# Mutating a nanobody against a bacterial ferredoxin-type protein

The target is a bacterial 2Fe-2S ferredoxin-type domain-containing protein.

Target sequence: MFENVLNFFIKKDKHFVANVVNANKTLKVRRGEKLLTAALENGIKWPHYCRVGSCGTCRCKLLEGKIRPLTDFGYVLGAEQLKEGYILACQSILKSEIKVELNFKQKRIRRTKI

Starting nanobody, numbered sequentially along the chain: EVQLQASGGGLVQPGGSLRLSCAASGISLSIYTTSWYRQAPGKQREVVATIFVAGTTKYQDSVEGRFTISRDMAKNTVYLQMNSLKPEDTAVYFCNAESQYDDDDEYWGQGTQVTVSS

Backbone model:
């Protein structure tokens, strides 16, 4: 019982490392912290616009690792982008150390009208 | 229903080669992280090779340079090409498909025996 309480406190302080491999940059992402928030706090000029997962501007390619999505990325990312491993940094919680590829010049995704 | 069907194991001499196949049905491997694991008698199951959704590969140090993981998405199949096999590669090999999201979506194939012996 005591060990479970201690593990809870240790896990609250735990962080994961995110590697932006094509920029040769690393950053610490706290447990429960959104990837985009951590990136901006670490001075990385990560493309963003809406910050709520509706525009796709914060997308990056997940090369290695695991995340918890806060929204259904399929509402913004197309089937081909999902198959290429894209995630939305503004709506991702890290569940492991990750490696990502980021296009620093990317623009928002335009929706096809129905 | 989801099925992963592993095959291609066998008996081979040291220095030989084998190609393992894992054919999936009920899911598209294009959106899963897929891995090969192996388990020798009396040992814990260990990851040997992984191919991520983005196509990035990662290998256990002991097999890097000898083993190659690959995918054929038209056949919904993942492969493990094993070259320069050694007696220590003797194990039951399992394929695994796991979501890159933390949602417990994970599937295992049946094992296929690889035996490396002179």

All structures and binding changes here are computed predictions, not measurements.

## 1. S30D/Q100A

Q: Binder Ser30 in CDR1 touches target Lys83. Binder Gln100 in CDR3 touches target Leu62 and shares a backbone hydrogen bond with target Ile67. Could you say whether S30D/Q100A is favourable for binding?

A: No, it is predicted to be very unfavourable. The variant has no reliable bound structure, so contacts cannot explain the loss. The starting design remains the incumbent.

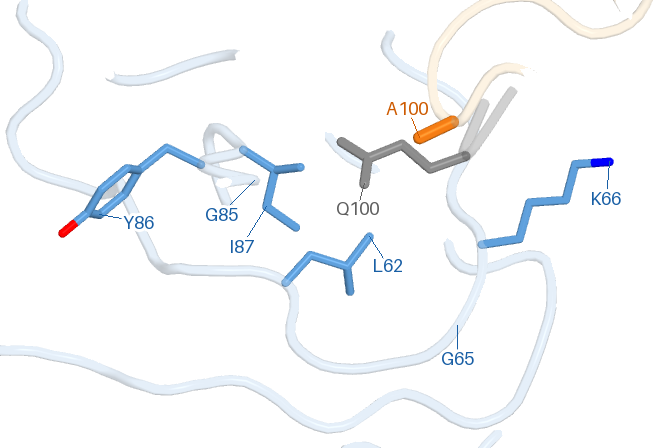
Q100A overlaid on the incumbent's pose, with the old side chain gray, the new one orange and target residues, including Leu62 and Tyr86, blue. Throughout, dashed lines are the polar contacts of just the one model drawn; a bond that most other predictions lack is treated as absent in the text.

## 2. V53D/D102H

Q: Binder Val53 in CDR2 rests against target Lys83 and Gly85. Binder Asp102 in CDR3 bonds to target Ile67's backbone and forms a salt bridge with target Lys95. Should I expect V53D/D102H to boost binding?

A: No, expect a steep decline. The variant cannot be placed with confidence. Charging a hydrophobic contact and removing a salt bridge could both contribute.

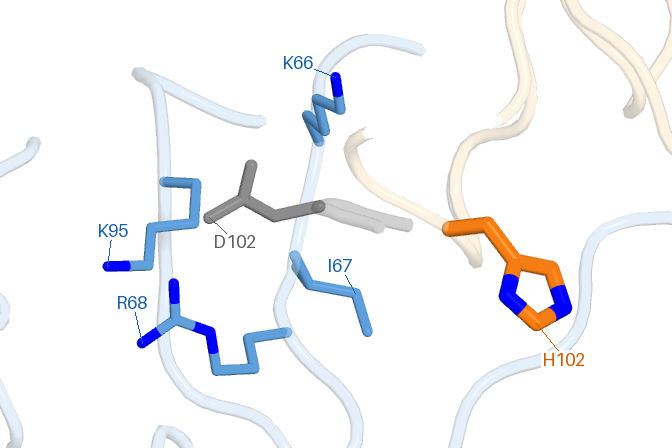
D102H overlaid on the incumbent's pose near target Ile67, Arg68 and Lys95.

## 3. F52V/Q100V

Q: Binder Phe52 in CDR2 lies against target Leu63 and Glu64, while binder Gln100 meets target Leu62 and Ile67. Does F52V/Q100V reduce affinity?

A: Yes, it sharply reduces predicted affinity. No dependable pose emerges. Valine may be too small to replace the ring, though either mutation could be responsible.

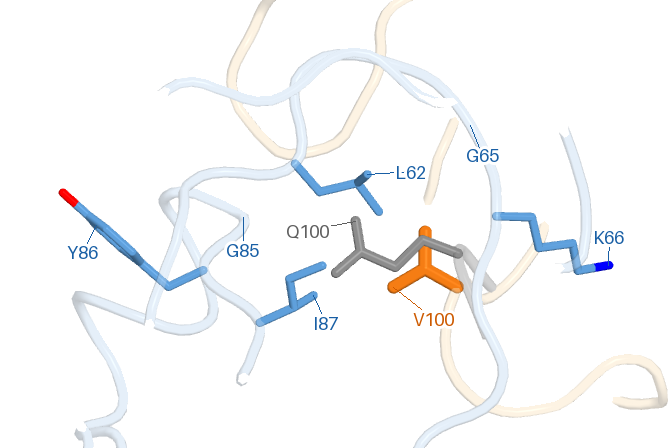
Q100V overlaid on the incumbent's pose near target Leu62 and Tyr86.

## 4. F52I/Y101F

Q: Binder Phe52 touches target Leu63 and Glu64, and binder Tyr101 in CDR3 touches target Ile67, Pro69 and Phe73. What does F52I/Y101F do to affinity?

A: It greatly reduces modelled affinity. The binding geometry is uncertain, and the loss of one residue's ring cannot be separated from the loss of the other's hydroxyl.

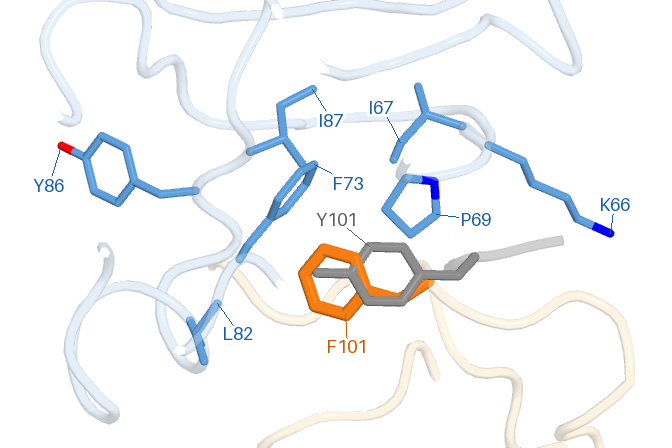
Y101F beside target Ile67, Pro69, Phe73 and Leu82.

## 5. I31A/Q100E

Q: Binder Ile31 in CDR1 leans on target Lys83, and binder Gln100 contacts target Leu62 and Ile67. Good or bad for binding: I31A/Q100E?

A: Very bad, by prediction. With no trustworthy pose, reduced packing from alanine and a charge beside a target leucine are only possible causes.

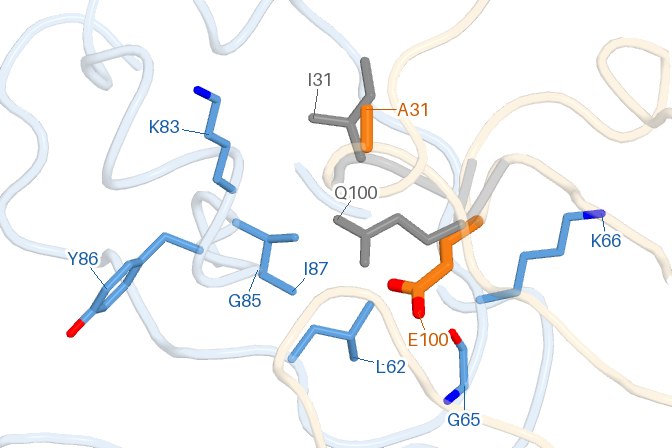
Q100E and I31A overlaid on the incumbent's pose near target Leu62 and Lys83.

## 6. F52L/E98G

Q: Binder Phe52 meets target Leu63 and Glu64, and binder Glu98 in CDR3 forms a salt bridge with target Lys66. Is F52L/E98G a favourable change?

A: No, the computed effect is strongly unfavourable. No convincing complex results. Glycine cannot keep the salt bridge and may loosen the loop, while leucine lacks the flat aromatic face.

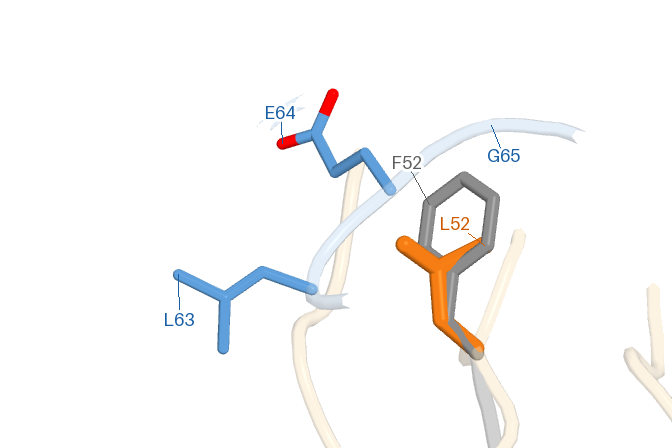
F52L overlaid on the incumbent's pose near target Leu63, Glu64 and Gly65.

## 7. A54L/D102N

Q: Binder Ala54 in CDR2 touches target Lys61 and Leu63, and binder Asp102 engages target Ile67 and Lys95. Should I expect A54L/D102N to boost binding?

A: No, expect a large decline. The pose is unresolved, but leucine may crowd its site, and asparagine gives up the charge that pairs with target Lys95.

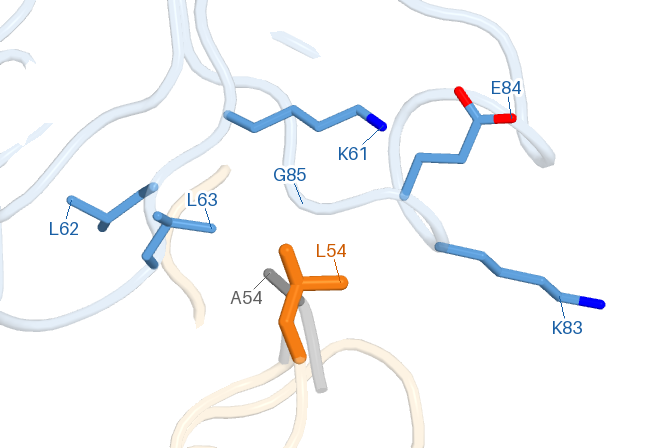
A54L beside target Lys61, Leu63 and Glu84.

## 8. A54K/D102E

Q: Binder Ala54 sits by target Lys61 and Leu63, and binder Asp102 pairs with target Lys95. Does A54K/D102E reduce affinity?

A: Yes, predicted affinity falls a long way. There is no reliable structure to inspect. Glutamate preserves the negative charge, so a long, positive side chain beside target Lys61 is the likelier cause.

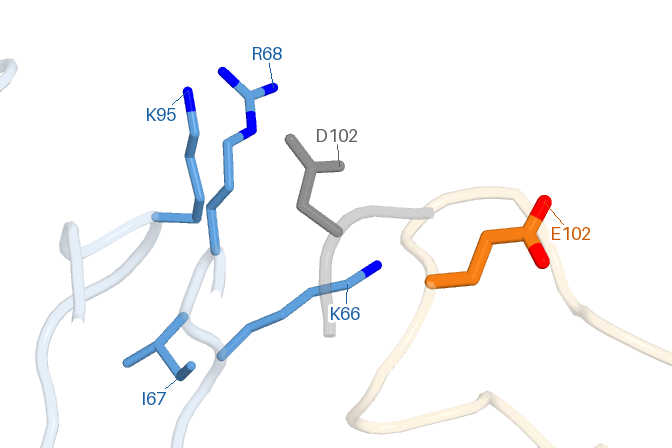
D102E overlaid on the incumbent's pose near target Arg68 and Lys95.

## 9. F52V/K58Q

Q: Binder Phe52 rests on target Leu63 and Glu64, and binder Lys58 in CDR2 only grazes that glutamate. What does F52V/K58Q do to affinity?

A: It reduces computed affinity severely. The variant finds no clear pose. Because the lysine makes so little contact, suspicion falls on the ring, whose removal has accompanied a large loss every time.

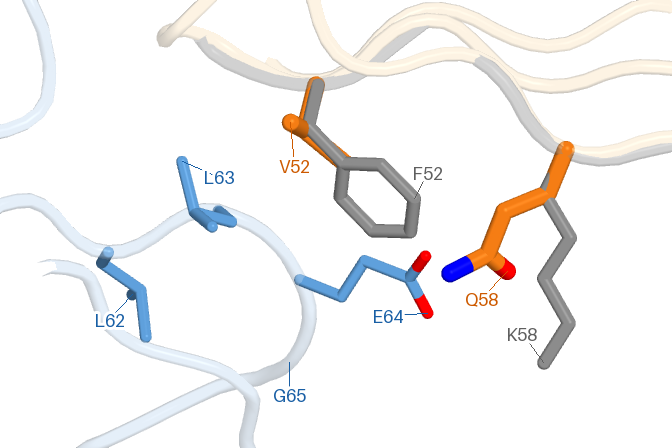
F52V and K58Q overlaid on the incumbent's pose near target Leu63 and Glu64.

## 10. I31Y/D102E

Q: Binder Ile31 touches target Lys83, while binder Asp102 bonds to target Ile67 and Lys95. Good or bad for binding: I31Y/D102E?

A: Good, by prediction, and this variant becomes the incumbent. Binder Tyr31 still touches target Lys83. Binder Glu102 keeps the aspartate's contacts and adds a salt bridge to target Arg68, probably through its longer reach. Either mutation could supply the gain, but Glu102 is evidently tolerated here, which further implicates A54K in variant 8.

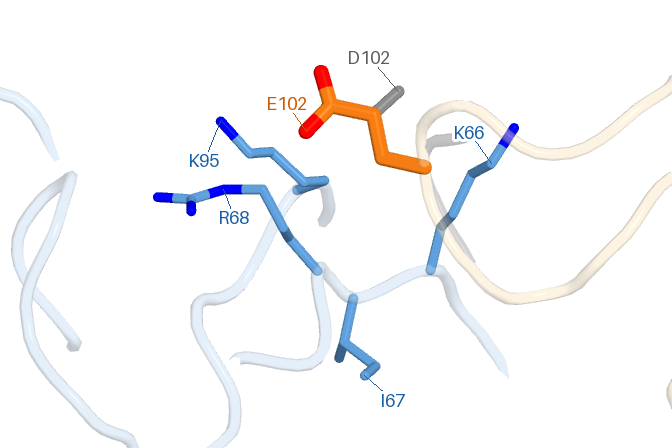
D102E beside target Ile67, Arg68 and Lys95.

## 11. V53D/E98Q

Q: Binder Val53 contacts target Lys83 and Gly85, and binder Glu98 pairs with target Lys66. Could you say whether V53D/E98Q favours binding?

A: No, it is modelled as highly unfavourable. As in variant 2, no credible pose appears. Both variants combine V53D with removal of a salt-bridging acid, so neither isolates the cause.

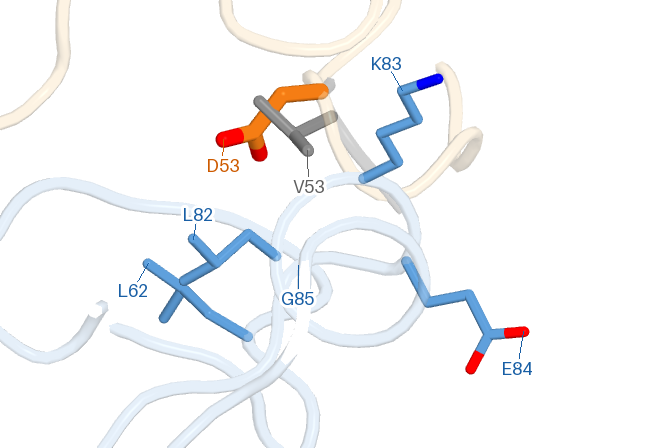
V53D overlaid on the incumbent's pose near target Lys83, Glu84 and Gly85.

## 12. S30A/Q100P

Q: Binder Ser30 meets target Lys83, and binder Gln100 touches target Leu62 and bonds to target Ile67's backbone. Should I expect S30A/Q100P to boost binding?

A: Yes, a boost is predicted, and both mutations join the incumbent. Binder Ala30 stays against target Lys83, while binder Pro100 loses the backbone bond and only brushes the target.

The new contacts appear elsewhere. Binder Tyr101 leaves target Ile67 and Pro69 to pack against target Leu82 and hydrogen-bond to its backbone. Binder Phe52 gains target Gly65, although binder Thr56 loses target Glu64. Proline may stiffen CDR3 in a useful shape, but its effect is not isolated.

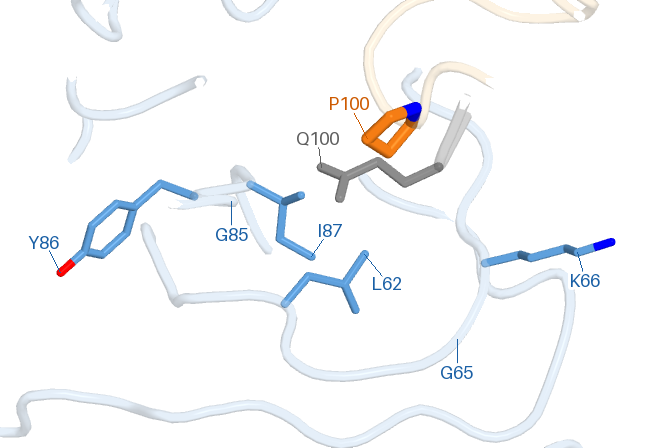
Q100P beside target Leu62, Lys66 and Tyr86.

## 13. F52W/E98D

Q: Binder Phe52 now covers target Leu63, Glu64 and Gly65, and binder Glu98 pairs with target Lys66 and Lys95. Does F52W/E98D reduce affinity?

A: No, it raises predicted affinity, and both mutations are carried forward. Binder Trp52 keeps the packing and adds a hydrogen bond to target Gly65's backbone. Binder Asp98 pairs with target Lys66 alone. Binder Thr56 regains target Glu64, while binder Ala54 loses target Leu63. Tryptophan's ring NH, a donor that phenylalanine lacks, is a plausible source of the gain, though E98D may contribute.

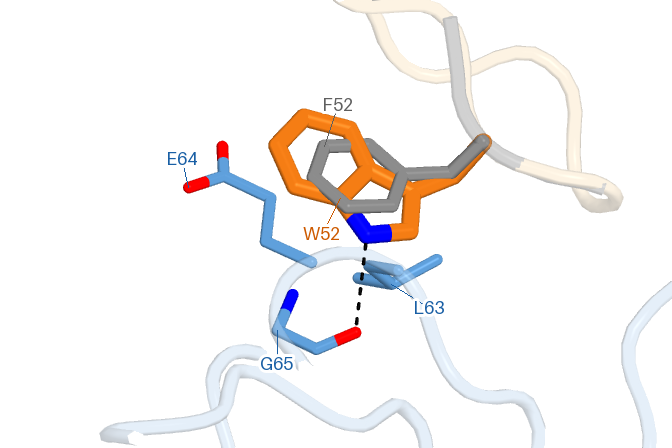
F52W beside target Leu63, Glu64 and Gly65.

## 14. D98E/D103G

Q: Binder Asp98 pairs with target Lys66, and binder Asp103 in CDR3 lies against target Arg68. What does D98E/D103G do to affinity?

A: It reduces modelled affinity, so the incumbent stays. Binder Glu98 keeps the salt bridge, but binder Gly103 leaves target Arg68 and merely skims target Lys66. Some contacts with target Leu63 and Ile67 return, yet binder Trp52 and Tyr101 lose their hydrogen bonds to target Gly65 and Leu82. A longer acid or a more flexible loop may shift the fit.

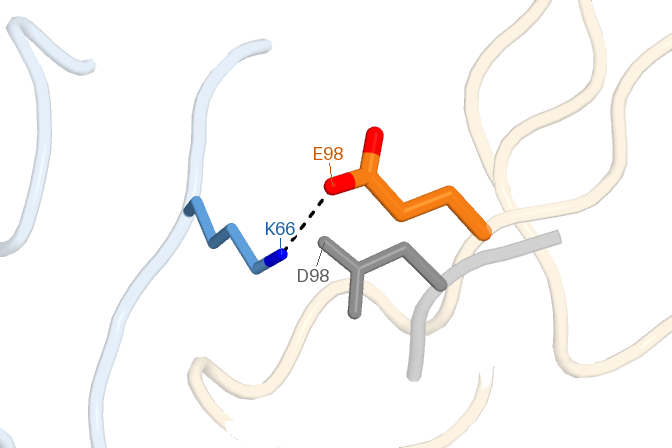
D98E beside target Lys66.

## 15. A54P/Y101W

Q: Binder Ala54 touches target Lys61. Binder Tyr101 nestles among target Phe73, Leu82 and Tyr86, hydrogen-bonding to the backbones of the last two. Good or bad for binding: A54P/Y101W?

A: Very bad, as computed. Binder Pro54 adds contact with target Leu63. Binder Trp101 touches target Pro69 and Leu82 but makes neither hydrogen bond. Losing the tyrosine hydroxyl probably matters, and proline may also strain CDR2.

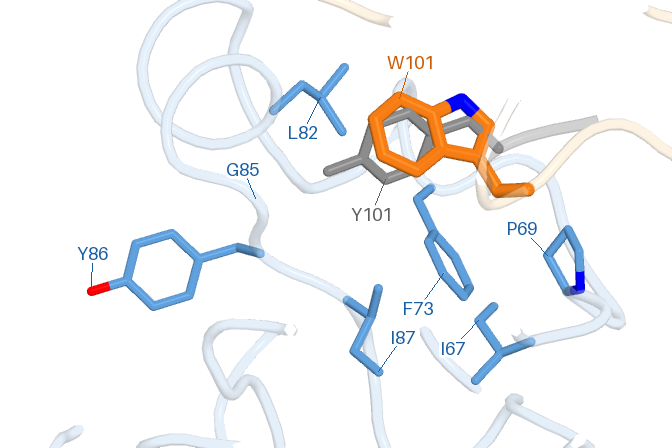
Y101W beside target Pro69, Phe73, Leu82 and Tyr86.

## 16. V53K/D103E

Q: Binder Val53 rests on target Lys83 and Gly85, and binder Asp103 on target Arg68. Is V53K/D103E favourable for binding?

A: No, the prediction is strongly unfavourable. Binder Lys53 gains a hydrogen bond to target Leu82's backbone, while binder Tyr101 loses its own. Binder Tyr31, Trp52 and Glu103 lose packing with target Leu82, Gly65 and Arg68, respectively. New backbone bonds from binder Ser99 and Pro100 apparently cannot offset the disturbed aromatic contacts.

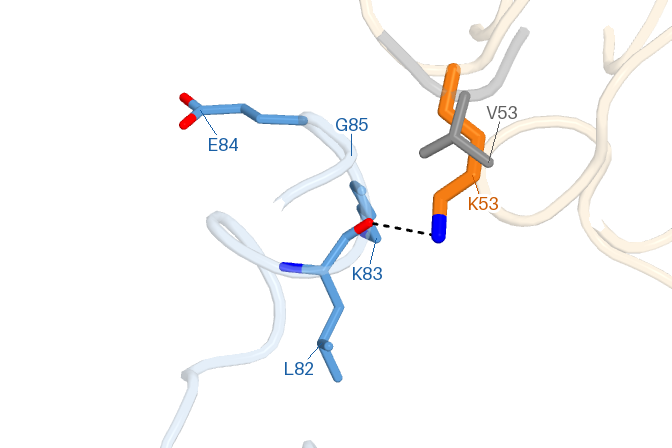
V53K beside target Leu82, Lys83 and Gly85.

## 17. A30G/V53L

Q: Binder Ala30 and Val53 both touch target Lys83, and the valine also meets target Gly85. Should I expect A30G/V53L to boost binding?

A: No, expect little change, and the incumbent stays. Binder Gly30 makes only glancing contact, binder Leu53 keeps just target Gly85, and binder Ala54 regains target Leu63. These small changes may cancel or simply matter little.

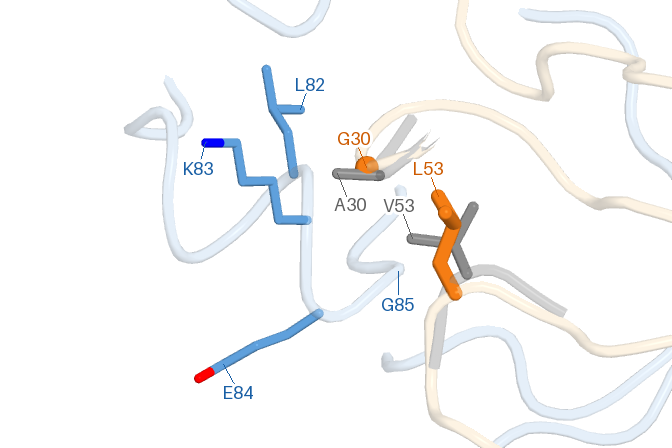
V53L and A30G beside target Leu82, Lys83 and Gly85.

## What this target wants

The best design is variant 13, which carries S30A/I31Y/F52W/E98D/Q100P/D102E. It has a confidently modelled interface and is predicted to bind far better than the start.

Final sequence: EVQLQASGGGLVQPGGSLRLSCAASGISLAYYTTSWYRQAPGKQREVVATIWVAGTTKYQDSVEGRFTISRDMAKNTVYLQMNSLKPEDTAVYFCNADSPYEDDDEYWGQGTQVTVSS

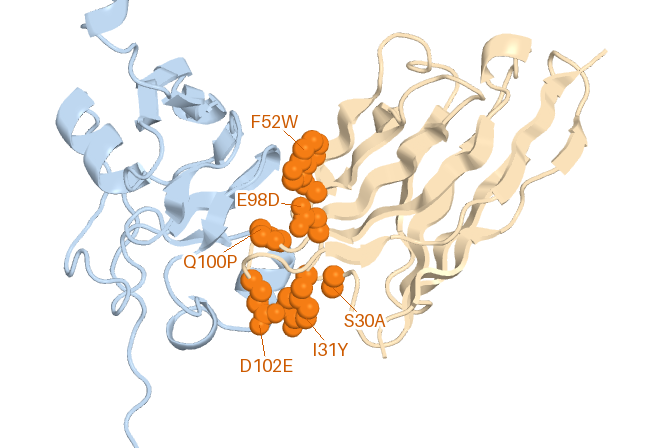
The final complex, with the target pale blue, the binder pale orange and side chains that differ from the start as orange spheres.

The predictions favour aromatic binder residues that both pack and hydrogen-bond to the target backbone: Trp52 against target Leu63 to Gly65, and Tyr101 among target Phe73, Leu82 and Tyr86. Binder Thr56, never mutated, adds a bond to target Leu63's backbone.

Around these, they favour binder Ala30, Tyr31 and a hydrophobic residue at 53 along target Leu82 to Gly85, with small binder Ala54 beside target Lys61. In CDR3 they favour proline at 100, perhaps for loop shape, and acids facing the target's basic residues: binder Asp98 at target Lys66 and binder Asp103 at target Arg68. Binder Glu102 forms salt bridges when introduced, although it is not among the final design's main contacts.

The predictions argue against aliphatic residues at binder position 52, charge at 53, bulk or proline at 54, replacing Tyr101 or Asp103, and removing the acids at 98 or 102. Every variant changes two residues, so each single-position preference remains an inference.